Arginines, a bare strand edge and a greasy helix: binder substitutions on a UPF0042 nucleotide-binding protein

The target is a UPF0042 nucleotide-binding protein from Kitasatospora, and the binder is a 73-residue minibinder. The site sets three chemical problems side by side: a strand with an exposed edge, a helix face that is partly greasy, and loops crowded with arginines but with an acid close by. Everything below, structures and outcomes alike, was computed by models judging predicted interfaces; nothing was measured, and whether any of these designs really binds is unknown.

Target sequence: MTTDQLFDTDPARSDAVVLEPDDRLVQVVVTSFGYGHPGPVPEADVLLDLRRAYRNPHRDPRMRALTGFDDLVAAHVDATPGISALVRHTVAAVLDLVAEVGVPQHRLIRVAAGCVGGRHRSVRVARAVLDGVRAAGIGAEAVHLHVRQPVIQPVSPAGSAAAARTPGGAPAGPRARRGRR
Starting binder: MREFTEEEKAEIEEFAEEVAKEHGIKAKLIQGEDNSIYAILKLPGGLRIEIINADDKEEAKEQIEDFIEENVQ

Predicted starting complex, target first:
């Protein structure tokens, strides 16, 4: 058996994309990413924007060095109000799309999940969606674009913040707030 | 943090429908007992989904409006 799987097992390598392949015919690709990193938002039929999932960002020191592959992070994310239902609704929507497209002559169904840093919430949610799709008997793989990237820090006042944005075909994300009612 | 009343949930849903209609799209909300809101936008490019956790109905409406406006351009 030949595998095209790419694994990065060196935690010091911060640029590596992490793959979770399937040996079945792949019909669904689930991509995790961080809006705070350069590059376009992944093309997706279903885009989960997780930047507003919490009122306060996770700043727990126990989790800073961990990722959505770690059980502590997974338990924390799964306990967030609404995340389990989001995963269930997303899996249902993906399975509906798979049924419409059919197997195997058609295009992949693409799911993307993004948070700011692309290491914790987006990775865990992507993995949960992957697991749900696979549990329904559908071959699926995951691509984690930014799980090995550094944690995005709050920037100093003024000038430093400008470097965080990347223009592209991305759906709109949070913008500078306007004065509202 | 308290749960939204049924009246507050209905107001939030009516607001979301009004804003989505103004932009020519459809939005669906699923509201749970924990005040989380699952906002789904049906766009030509696919589904855009966000969860919203807000302290009160006015914050929820503001976040829903922002989500819709951010995705219709």

On the target, the strand runs from Val46 to Asp49, the helix offers Ala85, Leu86 and His89, and the arginines include Arg51, Arg52, Arg55, Arg177 and Arg180. In the starting model, the binder's third strand (Leu47 to Ile51) pairs with the target strand through backbone hydrogen bonds, and its second helix carries acids towards the arginines. Each trial changed two binder residues in the working design, meaning the best design so far.

Trial 1 combined Asp55 to Ser, in a loop, with Phe67 to Ala, on helix 2. The pair is predicted to destabilize the complex severely, so the starting design stayed in place. The binder's Asp55 had formed a salt bridge with the target's Arg55, while Phe67 only grazed Arg52. Serine has no charge to offer an arginine, which may be part of the cause, but the model found no trustworthy pose for the variant, so its new contacts can't be read.

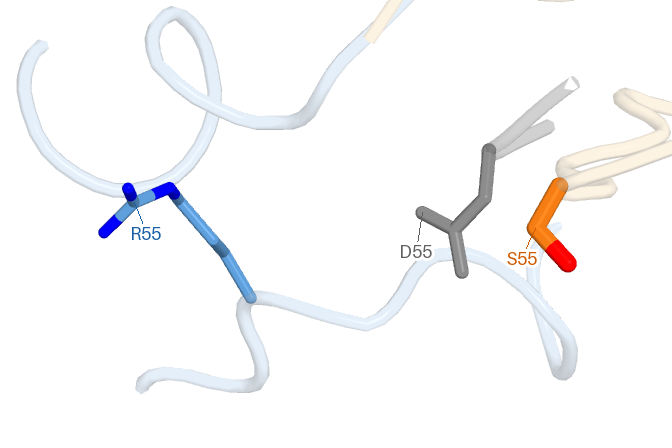
Asp55 to Ser in trial 1, with the old side chain gray, the new one orange and the target's Arg55 blue. The close-ups each come from a single predicted structure, whose polar contacts are dashed; the text counts only contacts that most of the models share.

Trial 2 paired Arg48 to Ala, on strand 3, with Glu70 to Phe, on helix 2. By the score it was far inferior, and the working design did not change. Arg48 had lain against the target's Leu47, and alanine hardly reached it. Glu70 had held a salt bridge with Arg52, whereas Phe70 sat against Tyr35 instead as the whole pose moved. Giving up an acid beside arginines probably hurt, though the two changes can't be separated.

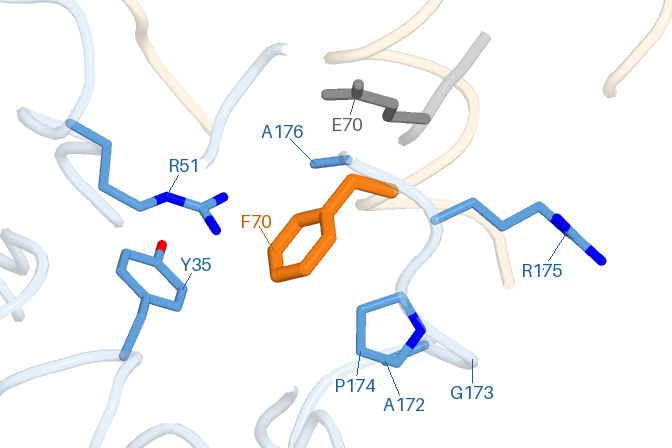
Glu70 to Phe in trial 2, drawn with target residues including Tyr35, Arg51 and Ala172.

Trial 3 put Leu in place of Glu50, on strand 3, and Asp in place of Asn53, in the loop after it. The double variant is predicted to bind far more weakly and was dropped. Glu50 had bridged to Arg52 while sitting uncomfortably near the acidic Asp49; Leu50 touched both. The side chain at 53 moved its hydrogen bonding from the backbone of Ala53 to that of Tyr54 and Arg55. These contacts look respectable and don't explain so large a drop.

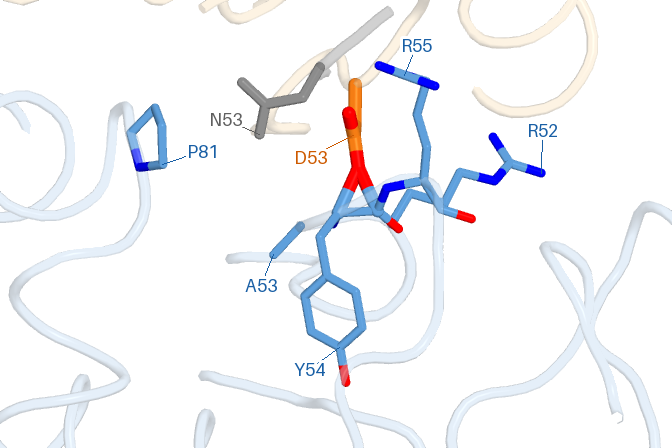
Asn53 to Asp in trial 3, with the target's Arg52, Ala53, Tyr54, Arg55 and Pro81.

In trial 4 the substitutions were Ile49 to Lys, in the middle of strand 3, and Glu62 to Asp, on helix 2. The complex is predicted to be strongly destabilized, and the working design stood. Ile49 had packed on Val46 and Leu48, and Glu62 had bridged to Arg177. A charged lysine is a poor match for those greasy neighbors, a likely contributor, but no reliable pose emerged to show where either new side chain went.

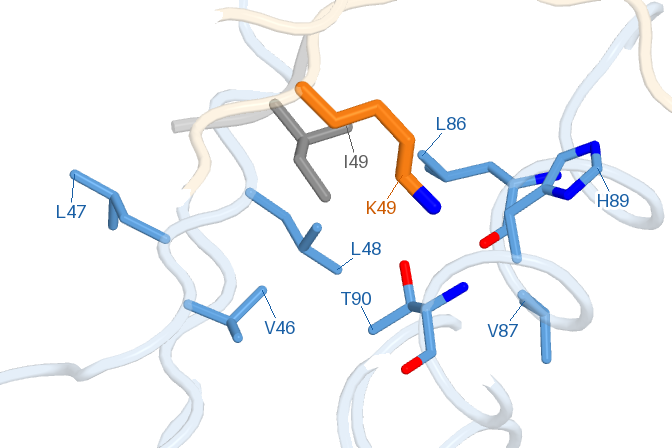
Ile49 to Lys in trial 4, laid onto the earlier design's pose, near the target's Val46, Leu48 and Leu86.

Trial 5 changed two helix 2 residues, Glu65 to Lys and Glu69 to Asp. It came out inferior by the score, though less drastically than the trials before it, and was not kept. Neither position had a steady contact with the target before or after, yet the pose shifted. One possible reason is that a new positive charge is unwelcome near so many arginines.

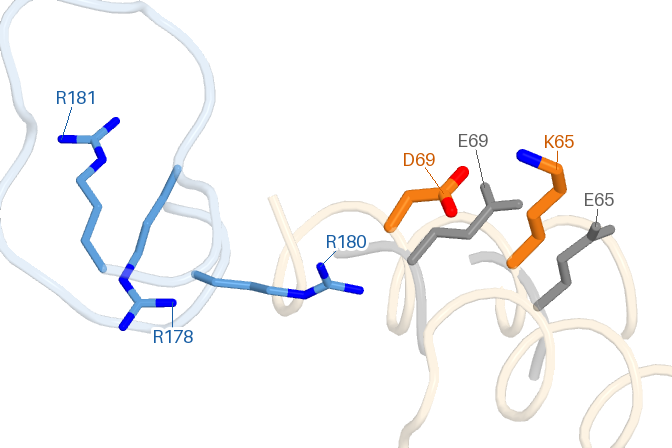
Glu69 to Asp and Glu65 to Lys in trial 5, with the target's Arg178, Arg180 and Arg181.

Trial 6 brought in Ile30 to Gln, on strand 1, and Glu69 to Tyr, on helix 2. This pair is predicted to bind more tightly, and it became the working design. Gln30 still rested on His89, as Ile30 had, and Tyr69 only brushed Arg181. The clearer gains were elsewhere: after a shift in pose, Met1 reached Pro81, Glu33 reached Ala85, and Tyr38 hydrogen-bonded to His89. The improvement may therefore owe more to the new pose than to either side chain's own contacts.

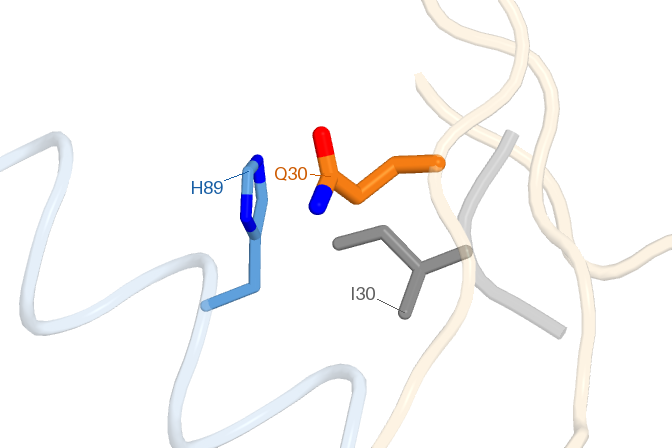
Ile30 to Gln in trial 6, beside the target's His89.

Trial 7 tested Asp34 to Ser, in a loop, and Gly46 to Ala, at the start of strand 3. The outcome was a large predicted loss of binding, and the working design carried on. Asp34's side chain had hydrogen-bonded to the backbone of Gly82, while Gly46 lay only lightly against Ala44 and Asp45. Serine is shorter than aspartate and may not have kept that bond, but without a dependable pose this remains a guess.

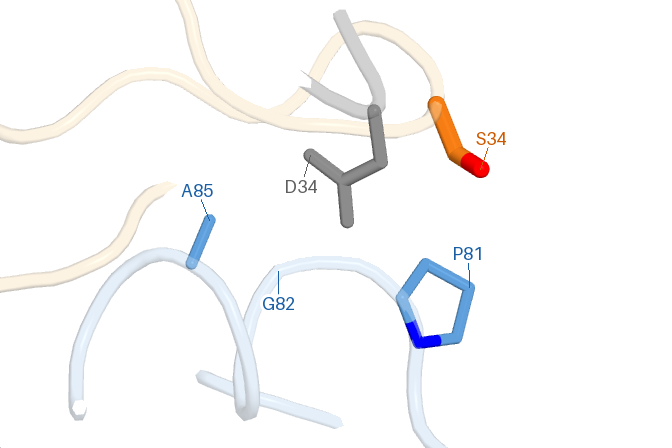
Asp34 to Ser in trial 7, laid onto the earlier design's pose, with the target's Pro81, Gly82 and Ala85.

Trial 8 introduced two lysines, Glu22 to Lys on helix 1 and Gln63 to Lys on helix 2. The model rated it far below the working design, which was retained. Position 22 touched nothing steadily either way. Gln63 had packed on Arg52, but Lys63 ended up close to Arg55, and repulsion between like charges is the plainest reading. The shift in pose also cost Glu33 its salt bridge with Arg88.

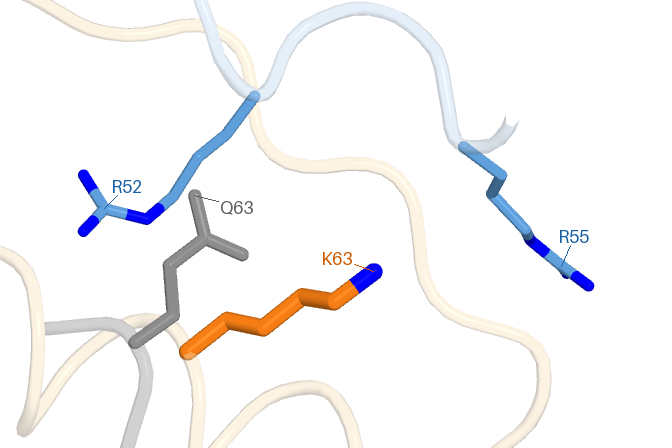
Gln63 to Lys in trial 8, with the target's Arg52 and Arg55.

Trial 9 placed leucine at two strand positions, Tyr38 to Leu on strand 2 and Glu50 to Leu on strand 3. Together they are predicted to stabilize the complex, and both were carried forward. Tyr38 had bonded to and packed on His89; Leu38 turned to Ala85 and Leu86, a nonpolar match that plausibly helped. Leu50 gave up the salt bridge with Arg52 but packed on it, and no longer set a negative charge against Asp49. Leu50 had also featured in the failed trial 3, so its effect depends on its company.

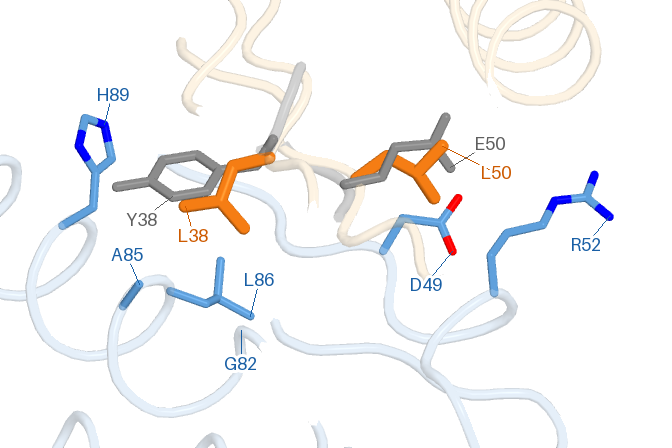
Tyr38 to Leu and Glu50 to Leu in trial 9, among target residues including Asp49, Arg52, Ala85 and Leu86.

Trial 10 tried Leu50 to Arg and Ile51 to Val, neighbors on strand 3. The score barely distinguished it from the working design, which was left alone. Arg50 formed a salt bridge with Asp49 but crowded Arg51 and Arg52, so attraction and repulsion may have cancelled. Val51, being smaller, kept Gly82 and Leu86 but lost Leu50, Ala53 and Ile83.

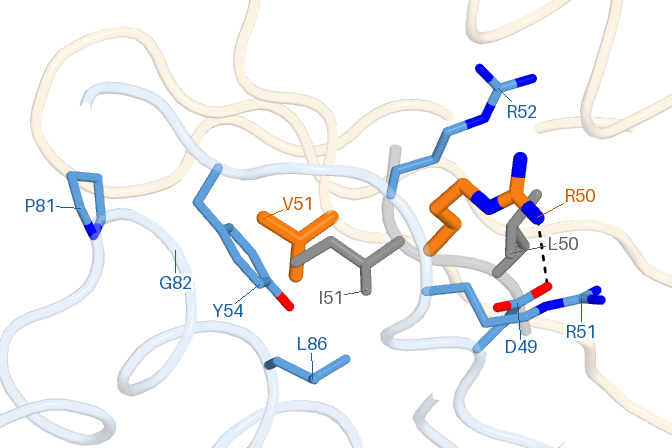
Ile51 to Val and Leu50 to Arg in trial 10, with target residues including Asp49, Arg51, Arg52 and Leu86.

Trial 11 set charges into the same strand, with Leu47 to Lys and Ile49 to Glu. It is predicted to bind much more weakly, so neither was adopted. Leu47 had packed on Val46, and Ile49 on Leu48 and Leu86. Charged side chains suit such nonpolar partners badly, which probably matters here, although the variant again had no pose worth trusting.

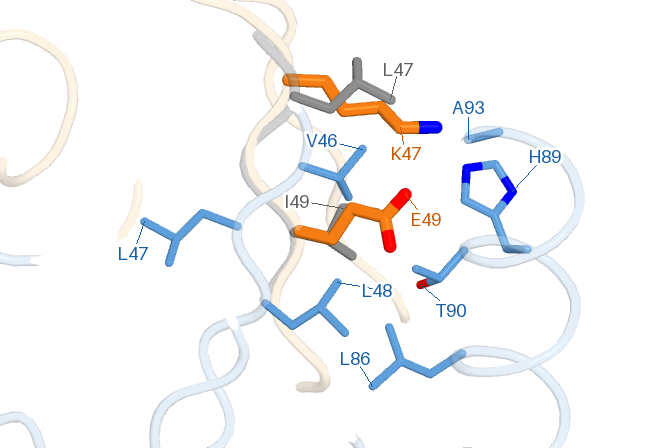
Ile49 to Glu and Leu47 to Lys in trial 11, laid onto the earlier design's pose, near the target's Val46, Leu48 and Leu86.

Trial 12 trimmed two isoleucines to valine, Ile40 on strand 2 and Ile49 on strand 3. The result was far inferior by the score, and the working design remained. Val40 lost its touch on His89, while Val49 kept the backbone pairing and its packing on Leu48 and Leu86. Lost bulk may play a part, but contacts this similar don't account for the size of the fall.

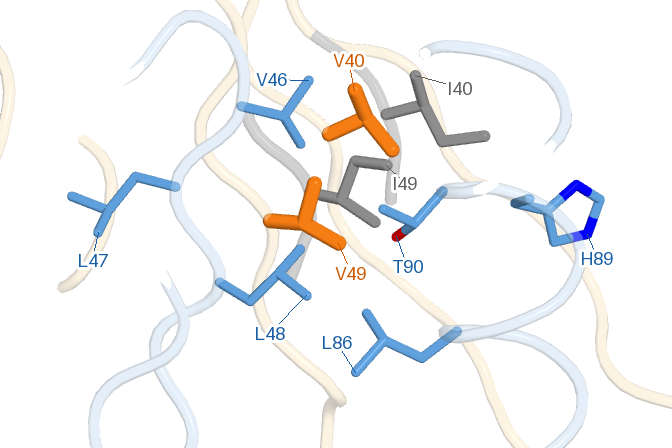
Ile49 to Val and Ile40 to Val in trial 12, with target residues including Leu48, Leu86 and His89.

Trial 13 exchanged Ile40 for Asn and Gln63 for Glu. No clear change in binding is predicted, and the working design was kept. Asn40 stayed against His89 and added a hydrogen bond to it, and Glu63 still packed on Arg52. Both sites seem to accept a polar group when the contact survives.

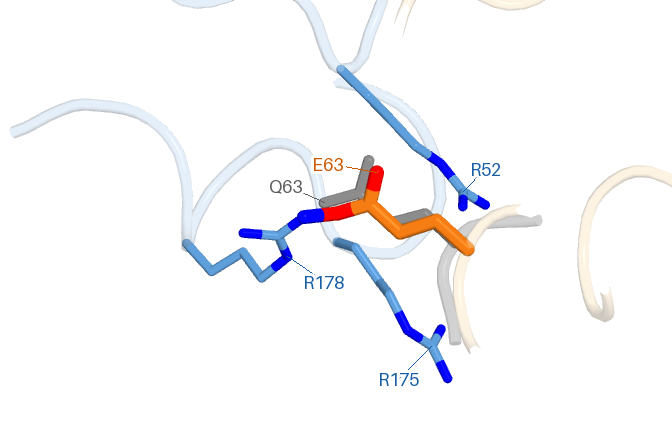
Gln63 to Glu in trial 13, with the target's Arg52, Arg175 and Arg178.

Trial 14 substituted Asn53 to Tyr, in the loop, and Phe67 to Lys, on helix 2. The complex is predicted to be badly destabilized, and both changes were discarded. Tyr53 touched more of the target than Asn53 had, from Arg52 to Pro81. Lys67 gained a salt bridge with Asp49 but came close to Arg51 and Arg52, and Leu50 lost its packing on Asp49 and Arg52. That crowding of positive charge is a reasonable suspect.

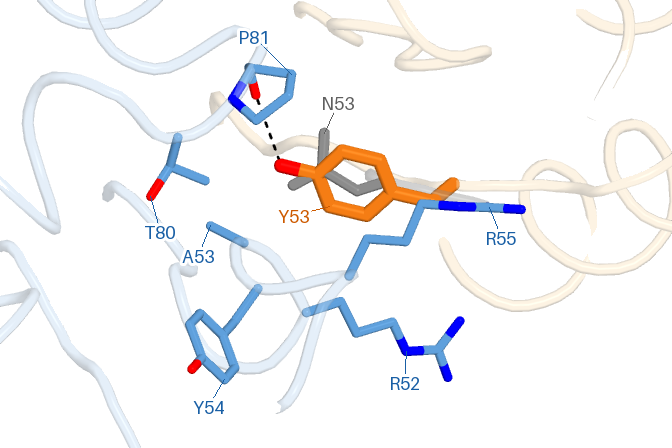
Asn53 to Tyr in trial 14, with target residues including Arg52, Tyr54, Arg55 and Pro81.

Trial 15 returned position 30 to Ile, from Gln, and changed Gln63 to Tyr. The new pair is superior by the score and became the working design. Ile30 packed on His89 where Gln30 had hydrogen-bonded to it. Tyr63 still lay on Arg52, and a broad aromatic ring often suits an arginine, which may have helped. Which of the two mattered more is open.

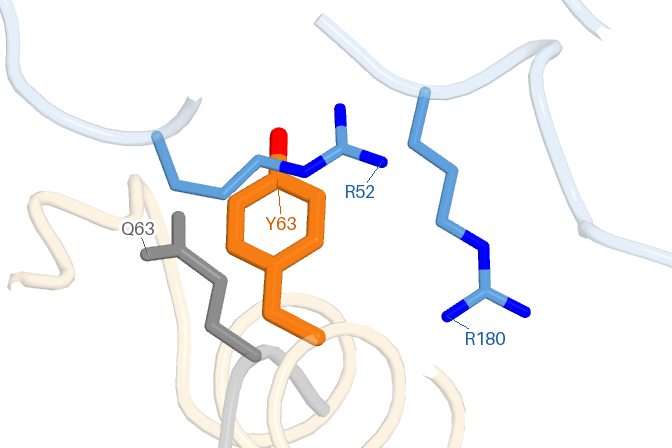
Gln63 to Tyr in trial 15, with the target's Arg52 and Arg180.

Trial 16 swapped Ile30 for Lys and Asp34 for Glu. Predicted binding was essentially level, so the working design was not replaced. Lys30 still packed on His89, and Glu34, which keeps the acid, still packed on Pro81. With the old contacts held, little change is unsurprising.

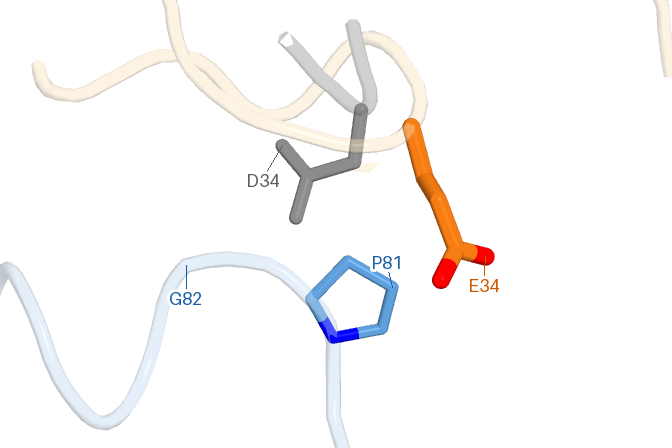
Asp34 to Glu in trial 16, with the target's Pro81 and Gly82.

Trial 17 altered helix 2 twice, Glu62 to Ser and Tyr69 to Phe. The model again saw no real difference, and the working design stayed. Glu62 had bridged to Arg177 and Arg180, and Ser62 touched nothing steadily; position 69 had no steady contact in either form. Those salt bridges may add little because they lie at a solvent-exposed edge, but the contacts alone can't settle it.

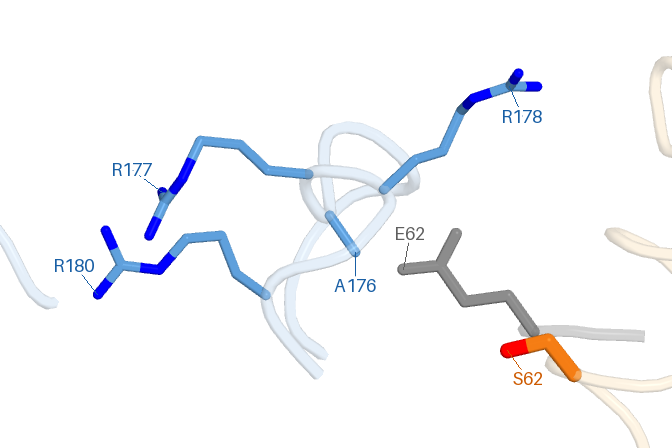
Glu62 to Ser in trial 17, with the target's Ala176, Arg177, Arg178 and Arg180.

The best design overall was therefore the one from trial 15. It differs from the start by Tyr38 to Leu, Glu50 to Leu, Gln63 to Tyr and Glu69 to Tyr, and is predicted to bind much more tightly than the start.

Final binder: MREFTEEEKAEIEEFAEEVAKEHGIKAKLIQGEDNSILAILKLPGGLRILIINADDKEEAKEYIEDFIYENVQ

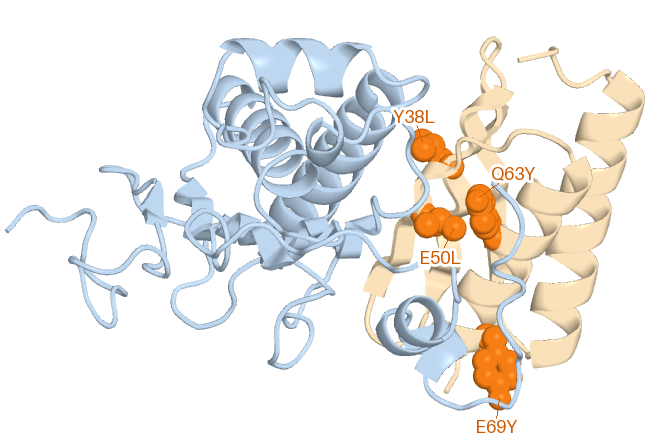
The whole final complex, target pale blue and binder pale orange, with the side chains that differ from the start as orange spheres.

What the predictions favor for this target is a binder strand that pairs with Val46 to Asp49 and keeps nonpolar side chains at 47 and 49. Every trial that changed Ile49, even to valine, fell far behind, though always with a partner substitution. Leucine at 38 suits Ala85 and Leu86, and leucine at 50 can work beside Asp49 and Arg52, though it failed alongside Asp53. Near Arg52, position 63 favors tyrosine, tolerates glutamate and looks like a bad place for lysine. Asn53 is best left alone, since both replacements were in failing pairs, and the same holds for Phe67. Acids at 34, 55 and 70 look worth keeping, with the same caution about partners, while Glu62 appears dispensable. Positions 30 and 40 can be greasy or polar if they still reach His89. Above all, avoid placing charge against the greasy strand contacts, and be wary of adding positive charge beside the arginines.